Mutating an antibody Fv against a YdhG-like protein

The starting design is an antibody Fv modelled against a YdhG-like domain-containing protein from unclassified Candidatus Saccharibacteria. Its heavy chain covers a largely hydrophobic patch, while its light chain meets a charged stretch near the target's N-terminus. All structures and outcomes here are computed, and none is measured.

Target sequence, possibly one domain of the protein: MHPLRPKVENIDEYLKLFPSDTQEKLEQIRTLIKESAPDTTETISYAIPCYKLGKKPVIYFAGYEKHVGIYPLPHNIDEAFEKELSSYVAGKGTLKFMLDQPLPIALIKKVILHKYAEAARNT

Starting design: VH: EVQLVESGGGLVQPGGSLRLSCAASGYDLEFSEVNWVRQAPGKGLEWVGRIIVVIGLTQYSGKFKGRFTISADTSKNTAYLQMNSLRAEDTAVYYCAREADDDTTALTVWGQGTLVTVSS VL: DIQMTQSPSSLSASVGDRVTITCRSSQSLTSGSGNNFLEWYQQKPGKAPKLLIYKASNLQSGVPSRFSGSGSGTDFTLTISSLQPEDFATYYCFQTYSPPYTFGQGTKVEIK

Folding the sequences together gives this model.
Amino acid sequence: MHPLRPKVENIDEYLKLFPSDTQEKLEQIRTLIKESAPDTTETISYAIPCYKLGKKPVIYFAGYEKHVGIYPLPHNIDEAFEKELSSYVAGKGTLKFMLDQPLPIALIKKVILHKYAEAARNT
Amino acid sequence: EVQLVESGGGLVQPGGSLRLSCAASGYDLEFSEVNWVRQAPGKGLEWVGRIIVVIGLTQYSGKFKGRFTISADTSKNTAYLQMNSLRAEDTAVYYCAREADDDTTALTVWGQGTLVTVSS
Amino acid sequence: DIQMTQSPSSLSASVGDRVTITCRSSQSLTSGSGNNFLEWYQQKPGKAPKLLIYKASNLQSGVPSRFSGSGSGTDFTLTISSLQPEDFATYYCFQTYSPPYTFGQGTKVEIK
Repeated sequence: MHPLRPKVENIDEYLKLFPSDTQEKLEQIRTLIKESAPDTTETISYAIPCYKLGKKPVIYFAGYEKHVGIYPLPHNIDEAFEKELSSYVAGKGTLKFMLDQPLPIALIKKVILHKYAEAARNT
Repeated sequence: EVQLVESGGGLVQPGGSLRLSCAASGYDLEFSEVNWVRQAPGKGLEWVGRIIVVIGLTQYSGKFKGRFTISADTSKNTAYLQMNSLRAEDTAVYYCAREADDDTTALTVWGQGTLVTVSS
Repeated sequence: DIQMTQSPSSLSASVGDRVTITCRSSQSLTSGSGNNFLEWYQQKPGKAPKLLIYKASNLQSGVPSRFSGSGSGTDFTLTISSLQPEDFATYYCFQTYSPPYTFGQGTKVEIK
């Protein structure tokens, strides 16, 4: 269950809601998206960070007490990619990365590139 | 064109259950959300709750928590309102509505409504 | 929960009149960036509500310019500068600052 938080207007304000070590991991994800999907724009949607290609959402991410989340799961992925993601899949559509472990940067970049390609194909 | 169509309303006895559907077209529900809003005959609008499908979050008015459950089936591009332990005061037209996909963020798309009558 | 109180509950007015409807919230609806999460909806009998104003003062696309919204914090106003026959309806304010989201009780505008 996602915590209720004050409305924020941009990702800089969103980050300030969290302790510095959580901010660092959220900033890592933000940086990876900017590098991997440069034609996207950042915004806040449903009170969390969102990147869009035009009007189409590409990826969402959020901070929590013990983890960060990336939404939604990528579609139409092969078995090897599905296996790489399997330990991070939580619930019905979340990639969950625990704050007490380093982020799997290469895997997250692969997710971003896949989701960016999904959005671009459907425009 | 973005459209929402409610269905599943009807007559039900007090204590009974009913599931309403909100079929979405013209967009992918998986990346979006649906609100349920109701209006008793001759009365005002009342927010029931919403499902933010993309982040797997449901939120409810406290009045309905525990009796009403909002869900979605992305394979059918459809959201649901499951209503249990129905009471006479739940008699209303039930609308589904969604936020704009731009910086408006207000409820710009509404269905036509479906009537639920709870009567013995 | 944030309570929303509209005033008046109903009014009668003539075509061409200036109409003002107020909405008061029990808590501020203003974000840290200064946006007001207050919306105005119009509803005609037998129809779904229609968005008029978002973020307190922004006119929704396709809505006539005689409609305007103002206010911040806890006090908000919808104004119809010159009432037209098609404006006879019930008007609702709605806050989306904090769940649960809440409507005002409505203001019915009738022709005199």

Numbering runs sequentially along each chain rather than by an antibody scheme. Heavy-chain CDR-H1 and CDR-H2 lie against target Tyr46, Ile48, Pro57, Tyr60, Tyr71 and Pro72, and CDR-H3 reaches target Lys52. Light-chain CDR-L1 and CDR-L3 hydrogen-bond to target Lys7, Glu9 and Glu13. Each mutant is made from, and compared with, the working design, meaning the best one so far.

1. Heavy-chain Glu30 in CDR-H1 touches and hydrogen-bonds to target His75, and heavy-chain Asp101 in CDR-H3 makes a backbone hydrogen bond with target Lys52. Does Glu30 to Thr with Asp101 to Trp deserve priority? No, predicted binding falls. The mutant has no reliable pose. Threonine may be too short to reach the histidine, or tryptophan too bulky for its site, but the pair cannot tell us which.

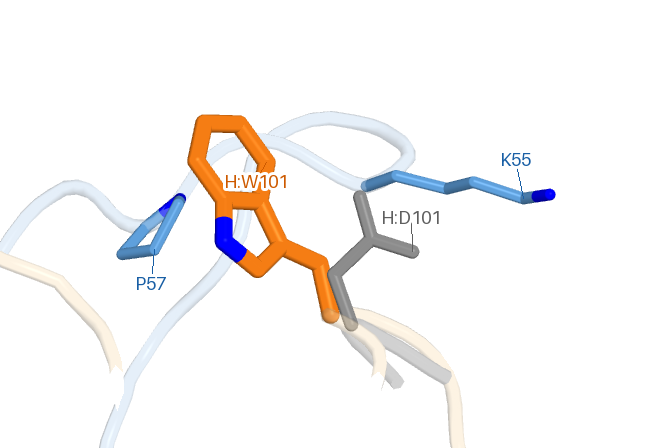
Heavy-chain Asp101 to Trp near target Lys55 and Pro57, with the old side chain gray, the new one orange and target residues blue. Throughout, dashed lines are the polar contacts of just the one model drawn; the description keeps to bonds found in a majority of the models.

2. Heavy-chain Val54 in CDR-H2 nestles among target Tyr46, Tyr60 and Pro72. If the budget covers only improvements, does Val54 to Lys qualify? It doesn't, as modelled binding goes down. No dependable pose emerges. A small hydrophobic group suits these rings, whereas lysine probably brings too much length and a charge that is costly to bury.

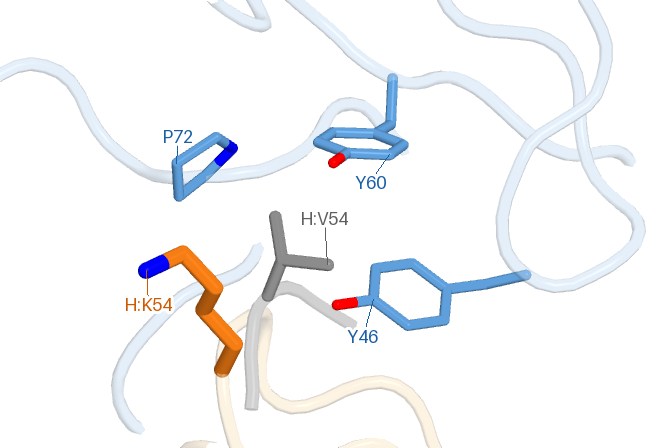
Heavy-chain Val54 to Lys, with target Tyr46, Tyr60 and Pro72.

3. In CDR-H3, heavy-chain Glu99 grazes target Tyr46, and heavy-chain Asp101 has its backbone bond to target Lys52. Should we expect Glu99 to Leu with Asp101 to Tyr to boost binding? No, a decline is predicted. The complex cannot be placed with confidence. Removing two acids may weaken attraction to the target's lysines, though the added bulk could also be responsible.

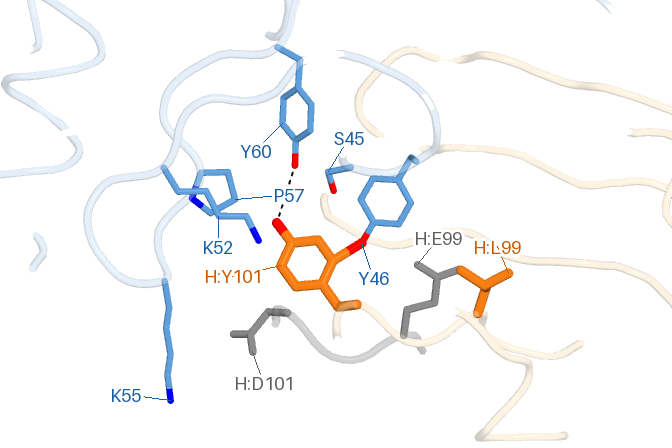
Heavy-chain Glu99 to Leu and Asp101 to Tyr, near target Ser45, Tyr46 and Lys52.

4. Heavy-chain Ile52 in CDR-H2 rests against target Tyr46. After Ile52 to Tyr, how well does the antibody bind? Less well than before, by prediction. Its position on the target becomes uncertain. The space beside the target's ring may be shaped for a compact aliphatic side chain, leaving little room for another ring.

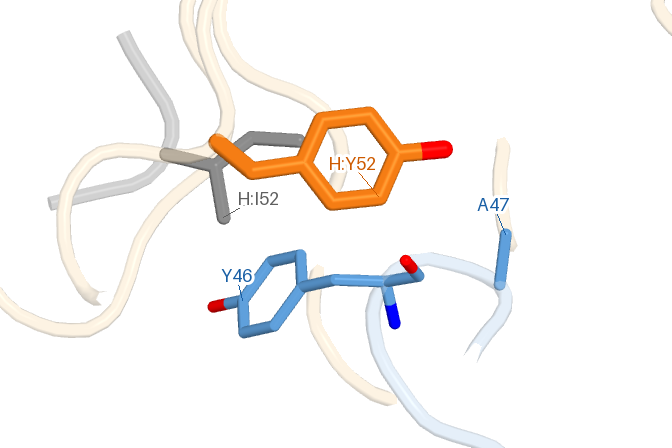
Heavy-chain Ile52 to Tyr, beside target Tyr46 and Ala47.

5. In CDR-L1, light-chain Asn35 touches and hydrogen-bonds to target Glu9, while light-chain Phe37 lies against target Lys7 and Glu9. Is Asn35 to Thr with Phe37 to Tyr positive, negative or null for affinity? Strongly positive in the prediction, and this becomes the working design. Tyr37 keeps the Lys7 contact and hydrogen-bonds to Glu9, which Thr35 only brushes. Heavy-chain Val54 gains target Tyr71, while light-chain Ser31 and Ser33 lose their bonds to Glu9 and Glu13 respectively. A ring that now offers a hydroxyl to the carboxylate is a plausible explanation, but neither mutation is tested alone.

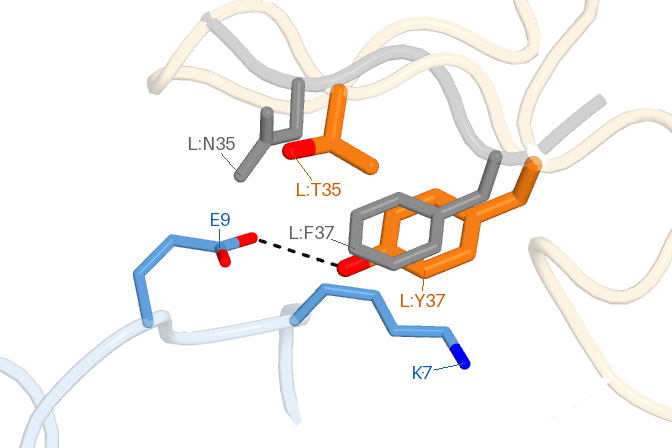
Light-chain Asn35 to Thr and Phe37 to Tyr, with target Lys7 and Glu9.

6. Heavy-chain Ile52 still meets target Tyr46, and light-chain Ser33 in CDR-L1 now touches and hydrogen-bonds to target Glu9. Would Ile52 to Asn with Ser33 to Tyr disrupt binding? Yes, the predicted disruption is severe. No trustworthy pose remains. Asparagine puts a polar amide at a hydrophobic contact, and tyrosine may crowd the serine's site, so either could contribute.

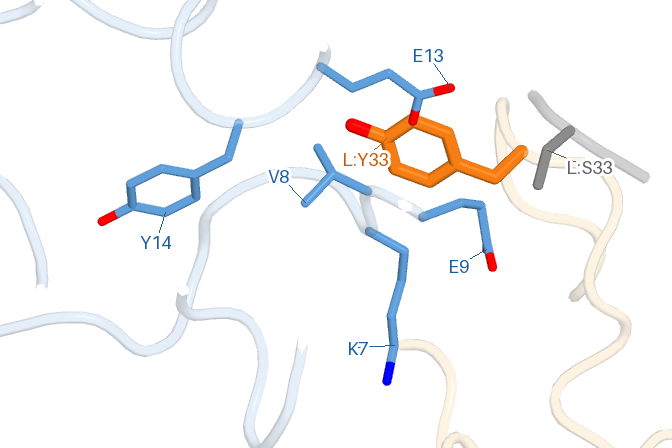
Light-chain Ser33 to Tyr near target Glu9, Glu13 and Tyr14, with the mutant laid onto the earlier design's pose.

7. Should heavy-chain Ile52 to Thr, at the same contact with target Tyr46, be a priority? No, computed binding drops sharply. Again the pose is unresolved. Threonine keeps isoleucine's branching but is smaller and more polar. Together with the tyrosine and asparagine mutants, this suggests that the site needs both the right size and a nonpolar surface.

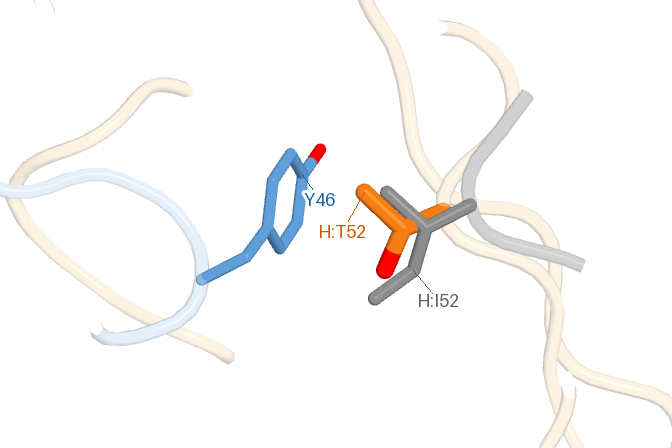
Heavy-chain Ile52 to Thr, beside target Tyr46.

8. Heavy-chain Gln59 in CDR-H2 makes only glancing contact with target Pro3. Does Gln59 to Val earn a place in a budget reserved for improvements? It doesn't, because predicted binding goes far down. Val59 settles against target Leu4. Heavy-chain Phe31 gains a backbone hydrogen bond to target Tyr46 and light-chain Ser31 regains its bond to target Glu9, while heavy-chain Glu30 loses its packing with target His75. These contacts do not explain so large a decline.

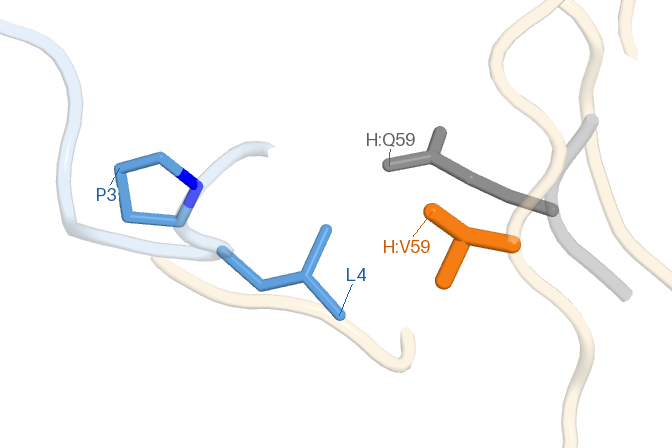
Heavy-chain Gln59 to Val, with target Pro3 and Leu4.

9. Light-chain Thr96 in CDR-L3 makes a backbone hydrogen bond with target Lys7. Should we expect a boost from Thr96 to Asn? Yes, a boost is predicted, and the mutation joins the working design. Asn96 keeps the same bond, and the differences appear in the heavy chain. Glu99 forms a salt bridge with target Lys7, Asp101 hydrogen-bonds to target Ser45, and Phe31 reaches target Tyr60, while Glu30 lets go of target Pro72 and His75. The benefit is probably indirect, perhaps through a small adjustment in how the loops sit.

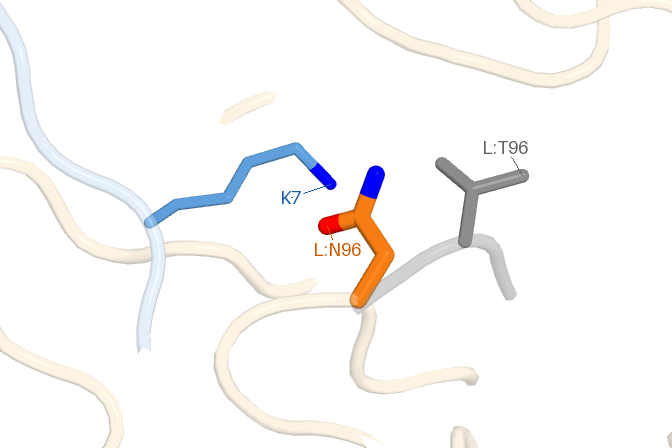
Light-chain Thr96 to Asn, with target Lys7.

10. Heavy-chain Leu57 in CDR-H2 now has no consistent partner. Heavy-chain Asp101 hydrogen-bonds to target Ser45, touches Tyr46 and forms a salt bridge with Lys52. How well does the antibody bind after Leu57 to Ile with Asp101 to Asn? Less well, according to the model. Ile57 picks up target His2 and Tyr64. Asn101 keeps Ser45 and Tyr46 but loses the salt bridge, and heavy-chain Phe31 leaves target Tyr60. The missing charge is a likely cause and fits both earlier Asp101 replacements, although each comes with a second mutation.

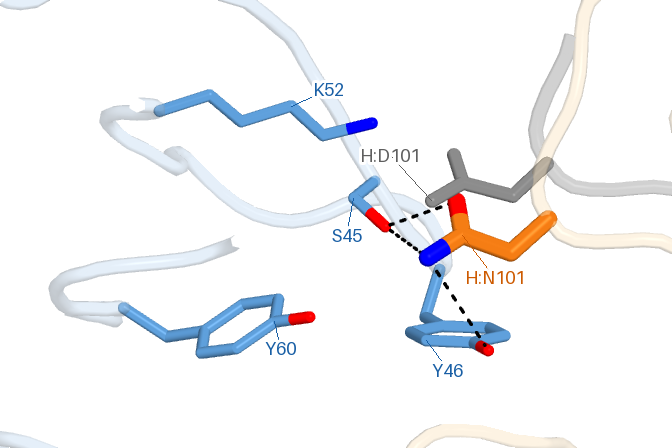
Heavy-chain Asp101 to Asn, with target Ser45, Tyr46, Lys52 and Tyr60.

11. Light-chain Pro99 in CDR-L3 sits against target Leu4. Does Pro99 to Val rate as positive, negative or null? Strongly negative for predicted affinity. Valine hardly reaches Leu4, and neighbouring light-chain Ser98 loses target Pro6. Proline restricts the backbone, so it probably holds the loop in a shape that serves both contacts.

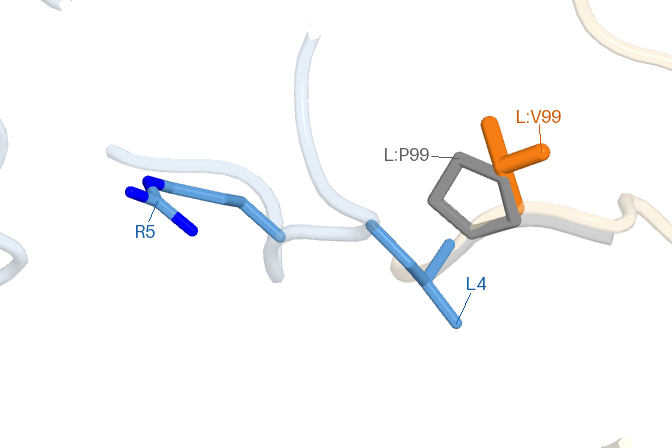
Light-chain Pro99 to Val, with target Leu4 and Arg5.

12. Heavy-chain Ile55 in CDR-H2 lies against target Ile48 and Tyr71. Would Ile55 to Leu disrupt binding? Yes, modelled binding weakens. Leucine keeps both partners, but heavy-chain Phe31 loses target Tyr60 and Pro72. Moving the side chain's branch point may shift how the heavy chain seats on this patch, even with hydrophobicity preserved.

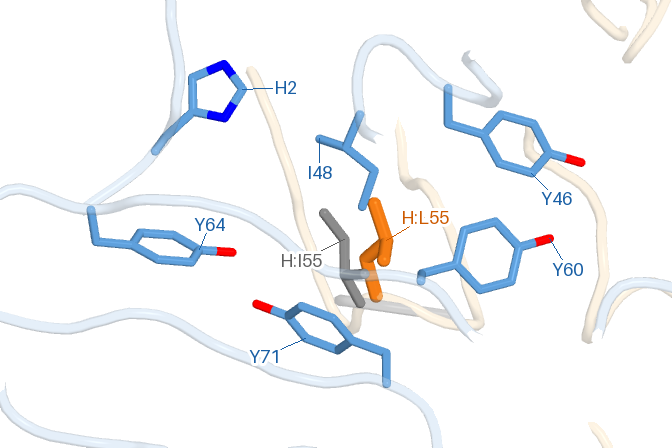
Heavy-chain Ile55 to Leu, with target Ile48, Tyr71 and nearby residues.

13. Light-chain Ser33 now touches target Glu9 and hydrogen-bonds to target Glu13, including through backbone, while light-chain Pro99 meets target Leu4. Should Ser33 to Thr with Pro99 to Phe be prioritized? No, predicted binding falls steeply. Thr33 bonds to Glu9 but no longer to Glu13. Phe99 only skims target Leu4 and Arg5, and light-chain Ser98 again loses target Pro6. The resemblance to the valine mutant points to the missing proline, though Thr33 may add to the cost.

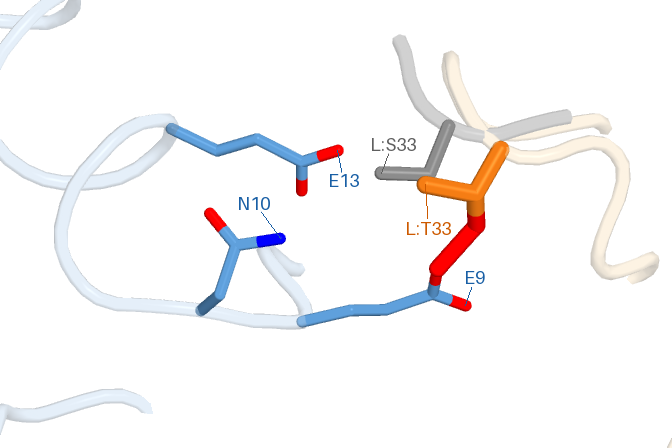
Light-chain Ser33 to Thr, with target Glu9, Asn10 and Glu13.

14. Light-chain Tyr97 in CDR-L3 lies along target Pro6 and Lys7, with a backbone-to-backbone hydrogen bond to the lysine. Does Tyr97 to Asp qualify when only improvements are funded? It doesn't, as computed binding goes down. Asp97 scarcely meets Lys7. In the heavy chain, Glu99 loses its salt bridge to target Lys7 and Asp101 loses target Ser45 and Tyr46, although Asp102 takes up Ser45 and Glu30 regains target Pro72 and His75. An opposite charge near the lysine apparently cannot replace the ring's broad surface.

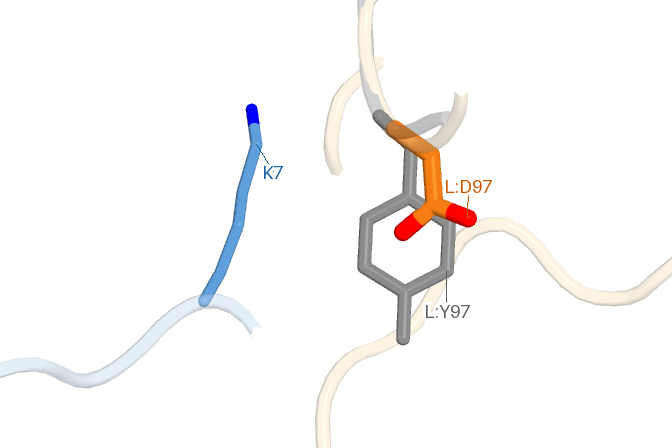
Light-chain Tyr97 to Asp beside target Lys7, with the old binder laid onto the new pose.

15. Light-chain Ser98 in CDR-L3 touches target Pro6. Is Ser98 to Ile likely to boost binding? Yes, the prediction is a gain, and the mutation enters the working design. Ile98 keeps the Pro6 contact, and light-chain Lys55 in CDR-L2 gains a salt bridge with target Glu9. A larger nonpolar side chain probably covers the proline ring better than serine does.

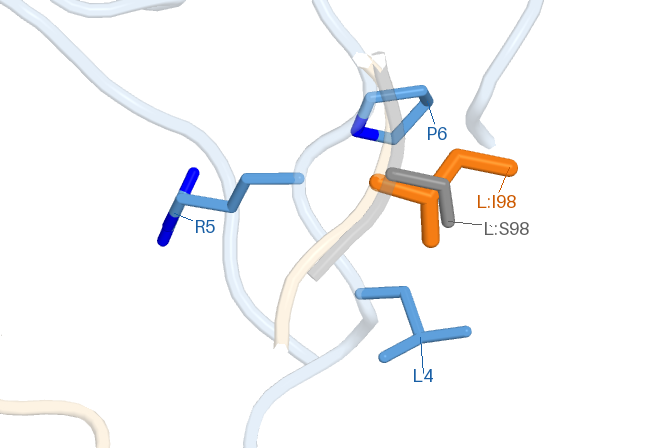
Light-chain Ser98 to Ile, with target Leu4, Arg5 and Pro6.

This last mutant is the best design overall, with a confidently modelled interface and predicted binding far better than at the start. It carries light-chain Asn35 to Thr, Phe37 to Tyr, Thr96 to Asn and Ser98 to Ile, with the heavy chain unchanged.

Final design: VH: EVQLVESGGGLVQPGGSLRLSCAASGYDLEFSEVNWVRQAPGKGLEWVGRIIVVIGLTQYSGKFKGRFTISADTSKNTAYLQMNSLRAEDTAVYYCAREADDDTTALTVWGQGTLVTVSS VL: DIQMTQSPSSLSASVGDRVTITCRSSQSLTSGSGTNYLEWYQQKPGKAPKLLIYKASNLQSGVPSRFSGSGSGTDFTLTISSLQPEDFATYYCFQNYIPPYTFGQGTKVEIK

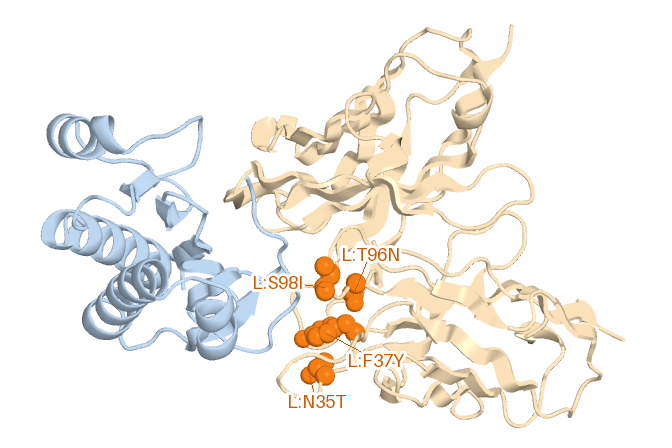
The final complex, with the target pale blue, the antibody pale orange and side chains that differ from the start as orange spheres.

At the target's N-terminal stretch, the predictions favor nonpolar cover for Pro6 and Lys7 together with polar partners for the charges. Light-chain Tyr97 and Ile98 provide cover, with Pro99 probably shaping their loop. Light-chain Tyr37 lies against target Lys7 and bonds to Glu9, which in the final model also engages light-chain Thr35 and Lys55. Light-chain Asn96 and Tyr101 hydrogen-bond to target Lys7, and light-chain Ser33 to Glu13.

On the patch around target Tyr46, Ile48, Tyr60, Tyr71 and Pro72, the predictions favor closely fitted hydrophobic side chains: heavy-chain Ile52, Val54 and Ile55, alongside Phe31. They also appear to favor acids at heavy-chain 99 and 101, opposite target Lys7 and Lys52, though that evidence comes from paired mutations. The changes to avoid are polar, charged or bulky groups in the hydrophobic patch, even leucine for heavy-chain Ile55, valine for heavy-chain Gln59, and loss of the light-chain Tyr97 ring or Pro99.